Side-chain choices in a minibinder for an ECF sigma factor

The target is an RNA polymerase sigma-70 factor of the ECF subfamily from Prevotellaceae, or possibly one domain of it: MLINLIDKDTIDALAMGSRQAFQQVFSVFYPKVHAFALGFIKNEADADDIAQMVFINLWTKREKLQGVENLDGYIYTIAKHTVLNFIASRRVTIDIDSIAEPITAGASPQEQIEASDMKLLIDMIVANMPPQRQTIYRMSREQGLNNDAIAEKLGLQKKTVENHLNLALGDIRKMLKILILLLLGWG

The starting design is a helical minibinder of 91 residues: SDVDEIYEEIKELVHRILYGEPDYELDEDSYDLIERLRDIYLNDPEFFEELYEKAKEEGNQDVIDFLIVLRFYFGRESPELYRYFRKLFLQ

Folding the sequences together gives this model.
Amino acid sequence: MLINLIDKDTIDALAMGSRQAFQQVFSVFYPKVHAFALGFIKNEADADDIAQMVFINLWTKREKLQGVENLDGYIYTIAKHTVLNFIASRRVTIDIDSIAEPITAGASPQEQIEASDMKLLIDMIVANMPPQRQTIYRMSREQGLNNDAIAEKLGLQKKTVENHLNLALGDIRKMLKILILLLLGWG
Amino acid sequence: SDVDEIYEEIKELVHRILYGEPDYELDEDSYDLIERLRDIYLNDPEFFEELYEKAKEEGNQDVIDFLIVLRFYFGRESPELYRYFRKLFLQ
Repeated sequence: MLINLIDKDTIDALAMGSRQAFQQVFSVFYPKVHAFALGFIKNEADADDIAQMVFINLWTKREKLQGVENLDGYIYTIAKHTVLNFIASRRVTIDIDSIAEPITAGASPQEQIEASDMKLLIDMIVANMPPQRQTIYRMSREQGLNNDAIAEKLGLQKKTVENHLNLALGDIRKMLKILILLLLGWG
Repeated sequence: SDVDEIYEEIKELVHRILYGEPDYELDEDSYDLIERLRDIYLNDPEFFEELYEKAKEEGNQDVIDFLIVLRFYFGRESPELYRYFRKLFLQ
């Protein structure tokens, strides 16, 4: 246990506006918050922005730290919400191909099970899409047809195929946002 | 009817999640609704299917997707899905 890094007196001093206490908290937690954000965003500049937002929030609302005993948990909650809001507001595209693709050699048994569950959920979402959206999604992702080939086969304009694919990917992204909120809020 | 009332609450919640303010957080009423939906799923599955059929009748894909995610999550209570999500999104 590393409680000797940030003790209750330091938390209380931060709550009362101590710049020195804030510097201690920043020094201890910034690398952790940055690493957490980078695990989601995969971009150093964006992860730095998220970490800065976390500590701006912490400083701005420092009076709410009165009575807080678990600073790790408090900062982690801010970091989780900041990352989720960043994803929602910036329309960061999660690579659906990496989620839906078969597990490659080298994946642990646990990773194989988890990827299978996510693929099942994606399949359920796809199965309940409007019929043409579902057909076009499956032709693209399961049959490997490009947009021109899909358009020709279905007698559609390429732009119409692109629009349907964008809508299908949007449905999957909405599912992920819902799932994230359920896991964080309800769990 | 009770189905109609709960369905409208679901539509409002889903709208706030998907299209509301970027920093939307689930409030106490939202948690209460989700917990009620879990109780319905477990104890009155026909009522849950009526909600799903109502979403299908309206063609409300956002609510359809929401109910699919809830049914998947409630039915599996999936430690595996949660761990995969954490690895991908939370670490």

The site is mostly helical. One stretch of the target presents Asp117, Leu121, Met124, Ile125 and Asn128. Another runs from the charged Asp171 and Lys174 into a hydrophobic tail that includes Ile178, Leu181, Leu182, Leu183 and Trp186. The binder lays helix 4 against both stretches, with further contacts from its other helices and loops.

All structures here are predictions, and every verdict on binding is computed from their interfaces rather than measured. Each candidate is compared with the working design, the best sequence up to that point.

1. Arg86→Asn, in binder helix 5, leaves the prediction about level. The arginine has no stable partner, whereas the asparagine rests against target Met124. The binder shifts, gaining contacts around target Leu120, Met124 and Asn128, but its Arg76 loses a salt bridge to target Asp117 and its Phe85 leaves target Leu183. Gains and losses may cancel, and the working design keeps Arg86.

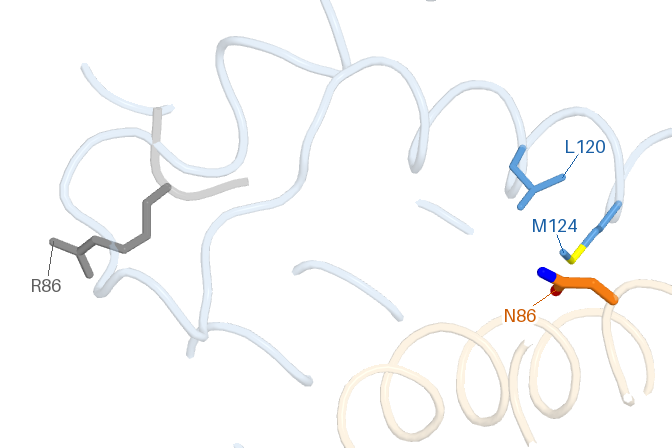
Arg86→Asn near target Leu120 and Met124, with the old side chain in gray, the new one in orange and target residues in blue. These views use one predicted model apiece and draw its polar contacts as dashes; the discussion ignores those that don't recur across predictions.

2. Ile68→Met, in binder helix 4, comes out far behind in the prediction. Isoleucine sits among target Met124, Ile125 and Asn128, but with methionine the binder cannot be placed reliably, so there are no new contacts to inspect. A reasonable inference is that this spot suits a compact, branched side chain better than a long, flexible one. Ile68 stays.

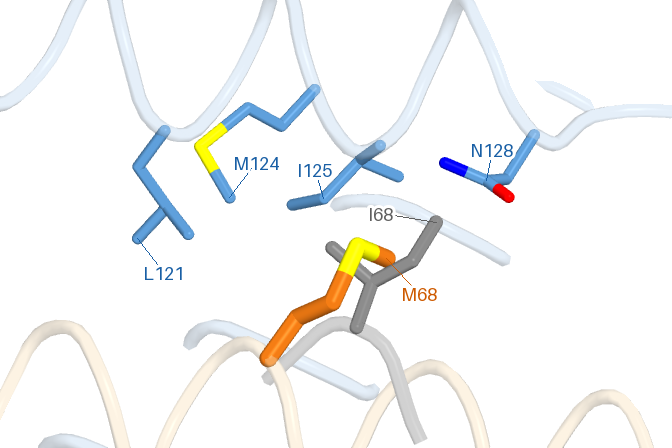
Ile68→Met with target Leu121, Met124, Ile125 and Asn128.

3. Phe85→Trp, in binder helix 5, is neither favored nor disfavored by the calculation. Phenylalanine leans on target Leu183. In a shifted pose, tryptophan instead meets target Lys32, Val33, Phe36 and Tyr76 and forms a hydrogen bond with target Asp72. A larger ring can evidently find more neighbors without improving the modelled interface, and the mutation is not kept.

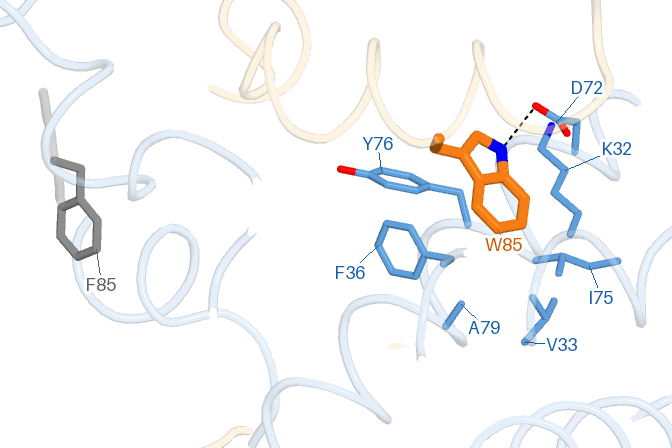
Phe85→Trp with target residues including Lys32, Val33, Phe36, Asp72 and Tyr76.

4. With Phe72→Ile, in binder helix 4, the modelled interface deteriorates sharply. The phenyl ring spans target Asp117, Leu120, Leu121 and Met124, while the isoleucine candidate yields no trustworthy arrangement of the complex. Both residues are hydrophobic, so the reach and flat face of the ring are probably what matter. The working design retains Phe72.

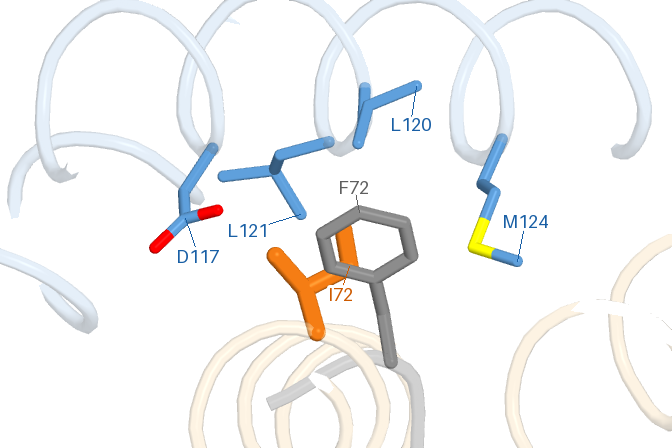
Phe72→Ile with target Asp117, Leu120, Leu121 and Met124.

5. Tyr31→Lys, in binder helix 2, outperforms the working design in silico. Tyrosine lies against target Gly185 and Trp186 and hydrogen-bonds to the Gly185 backbone; lysine keeps only the Trp186 contact. As the pose adjusts, binder Leu26 reaches target Gly185 and binder Glu25 leaves target His81. The slimmer lysine may let the binder settle differently around the target's tail, although the contacts do not clearly explain the gain. Lys31 is carried forward.

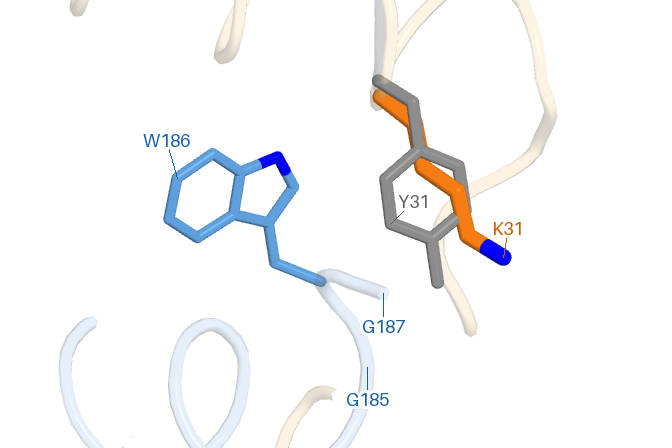
Tyr31→Lys with target Gly185, Trp186 and Gly187.

6. Tyr73→Val, in binder helix 4, makes little difference to the calculation. Tyrosine touches target Leu182, Leu183 and Trp186, whereas valine, in a shifted pose, reaches only Trp186. Unlike its neighbor Phe72, this aromatic residue appears replaceable by a small branched one. With nothing gained, Tyr73 remains.

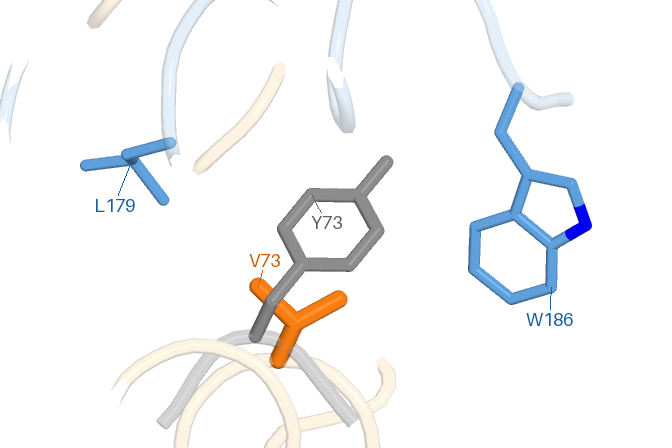
Tyr73→Val with target Leu179 and Trp186.

7. Leu26→Gln, in a binder loop, roughly ties with the working design. Leucine contacts target Leu181 and Gly185, and the polar glutamine finds no lasting partner. The binder moves so that its Glu21 pairs with target Lys61, its Pro22 meets target His81, and its Tyr24 trades target Leu181 for a hydrogen bond to target Asn70. Binder Tyr73 also leaves target Trp186. The new loop contacts may offset the lost packing, and Leu26 is retained.

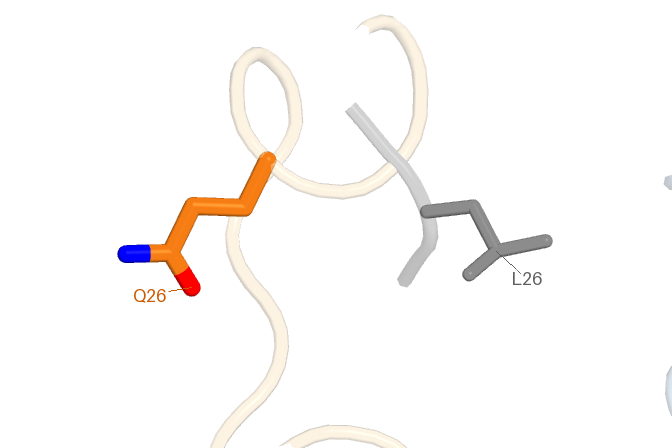
Leu26→Gln, with no target residue near enough to be drawn.

8. Ile34→Met, in binder helix 2, is disfavored by the calculation. Both side chains lie against target Leu182 and Trp186, but the pose changes and binder Leu26 loses target Gly185. Since the partners of position 34 are the same, shape is the likelier cause: the branched isoleucine may fit this surface more snugly. Ile34 stays.

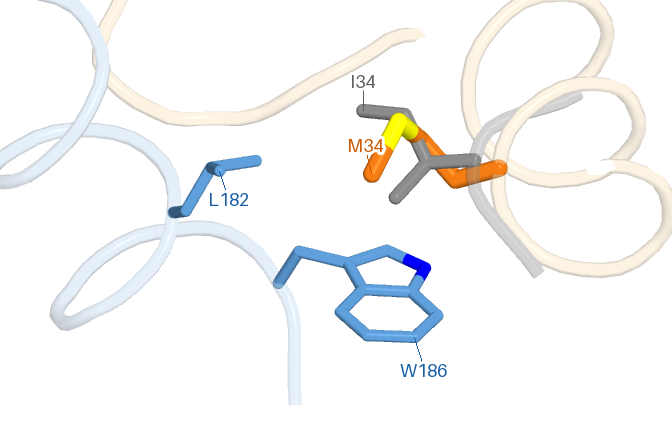
Ile34→Met with target Leu182 and Trp186.

9. Arg86→Val, in binder helix 5, underperforms in silico. Arginine makes no persistent contact, and valine only grazes target Met124, while binder Tyr24 and Leu26 both slip off target Leu181. Asparagine is tolerated here in candidate 1, so losing the charge is unlikely to be the whole explanation. The cost may lie in the shifted pose, and the mutation is dropped.

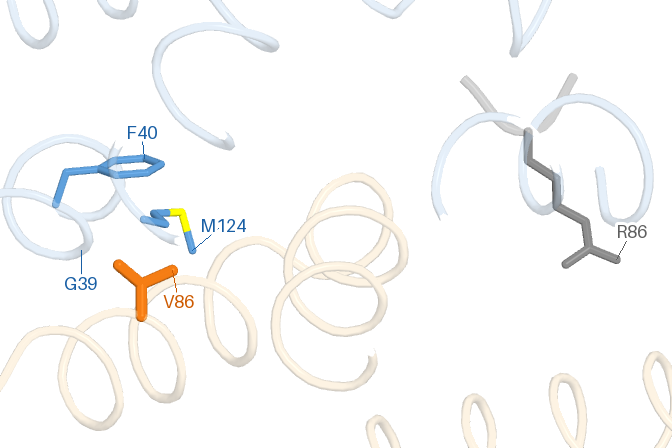
Arg86→Val with target Gly39, Phe40 and Met124.

10. After Lys87→Gln, also in binder helix 5, the prediction is essentially unchanged. The pose moves, but neither side chain engages the target consistently in this comparison, which probably explains why removing the charge matters so little. The working design keeps Lys87.

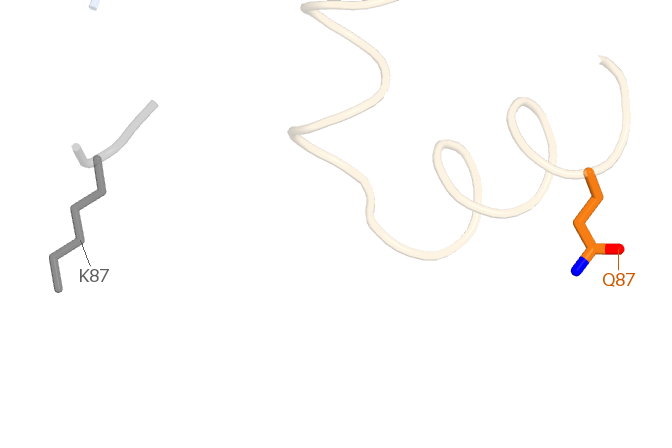
Lys87→Gln, with no target residue within drawing distance.

11. Ile64→Pro, in binder helix 4, comes out behind in the prediction. Isoleucine merely brushes target Asn128, and proline has no regular partner. In the altered pose, binder Asp65 moves away from target Asp171 and meets target Met175, while binder Arg76 loses its salt bridge to target Asp117. Proline lacks the backbone NH used in helical hydrogen bonding, so it plausibly disturbs the main interface helix. Ile64 is retained.

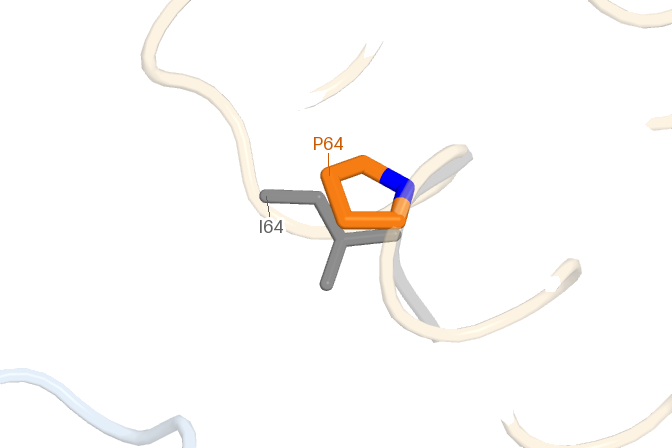
Ile64→Pro, with no target residue close enough to appear.

12. The calculation disfavors Gln61→Phe, early in binder helix 4. Glutamine forms a hydrogen bond to the backbone of target Asn128, which a phenyl ring cannot do. The ring rests on target Pro130 instead, and the shift brings binder Tyr24 against target His81. This packing apparently fails to repay the lost polar contact, so Gln61 stays.

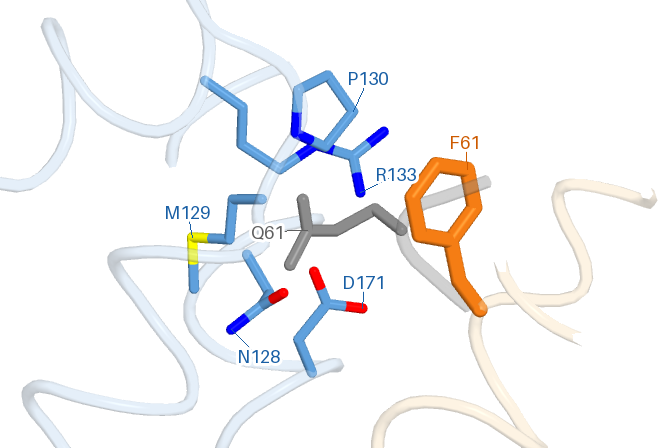
Gln61→Phe with target Asn128, Met129, Pro130, Arg133 and Asp171.

13. With Asp65→Ile, in binder helix 4, the modelled interface improves greatly. Aspartate touches target Ile125 but holds its negative charge close to target Asp171. Isoleucine keeps the Ile125 contact and also fits against target Asp171, Lys174 and Met175. Elsewhere, binder Tyr84 gains target Glu114 and binder Leu26 loses target Gly185 as the pose shifts. The benefit probably combines relief of charge repulsion with fuller nonpolar packing, though this mutation cannot separate the two. Ile65 joins Lys31 in the working design.

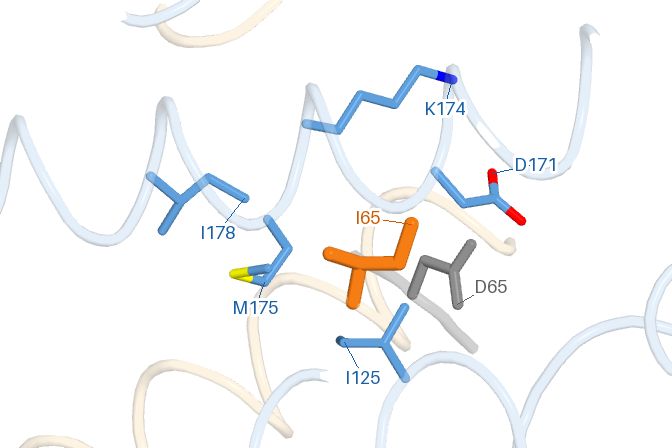
Asp65→Ile with target Ile125, Asp171, Lys174, Met175 and Ile178.

14. Pro22→Gln, in a binder loop, performs on a par with the working design in silico. The backbone hydrogen bond at this position switches from target Asn85 to target His81. Binder Leu18 adds a backbone hydrogen bond to target Lys177, and binder Tyr24 meets target Leu84 and Lys177. The loop seems to have more than one comparable arrangement, and Pro22 remains.

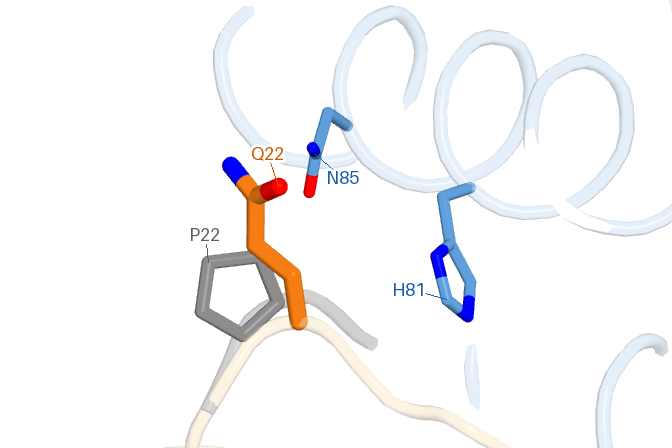
Pro22→Gln with target His81 and Asn85.

15. For Leu90→Tyr, near the binder's C-terminus, the prediction holds about steady. Leucine lies against target Phe40 and Leu184, whereas tyrosine makes no sustained contact. That suggests this peripheral packing contributes little. The mutation is not adopted.

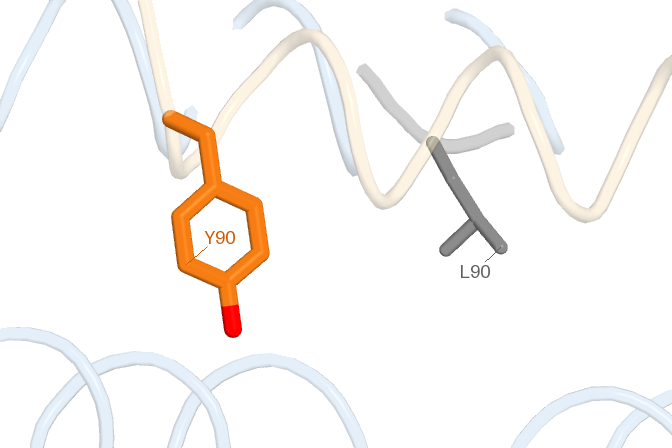
Leu90→Tyr, with no target residue near enough to show.

The best design overall is candidate 13, which carries Tyr31→Lys and Asp65→Ile. It comes out far ahead of the starting design in the prediction, and its interface is modelled with confidence.

Its sequence is: SDVDEIYEEIKELVHRILYGEPDYELDEDSKDLIERLRDIYLNDPEFFEELYEKAKEEGNQDVIIFLIVLRFYFGRESPELYRYFRKLFLQ

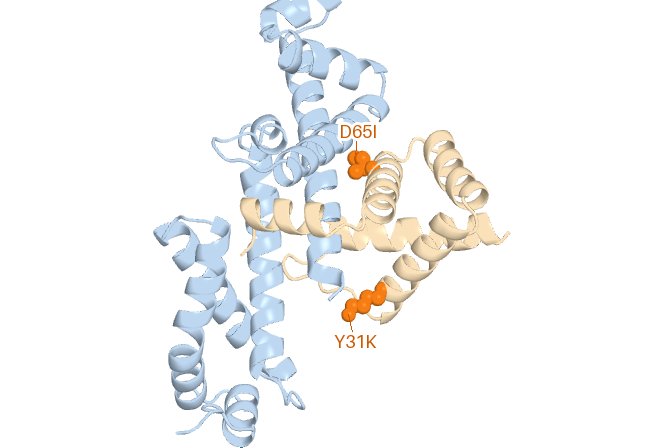
The whole final complex, with the target in pale blue, the binder in pale orange and the changed side chains, Lys31 and Ile65, as orange spheres.

For this target, the predictions favor an interface carried by binder helix 4, with hydrophobic side chains of the appropriate shape. They prefer isoleucine to aspartate at position 65, between target Ile125 and Met175, a branched isoleucine at 68 against target Met124 and Ile125, and an aromatic ring at 72 over target Leu121. Binder Phe66, Val69 and Leu70 continue this surface along the target's hydrophobic tail, although no candidate tests them. On binder helix 2, near target Trp186, the calculation prefers isoleucine to methionine at 34 and lysine to tyrosine at 31.

Around this core, the favored design keeps polar contacts. Binder Gln61 hydrogen-bonds to the backbone of target Asn128, and binder Asp62 and Arg76, neither of them varied, form salt bridges with target Lys174 and Asp117 respectively. Binder positions 22, 26, 73, 85, 87 and 90 tolerate the substitutions tried, without benefit. The predictions argue against a negative charge beside target Asp171 and, in the binder, against proline at 64, valine at 86, phenylalanine at 61, and treating the hydrophobic residues at 34, 68 and 72 as interchangeable with others of a different shape.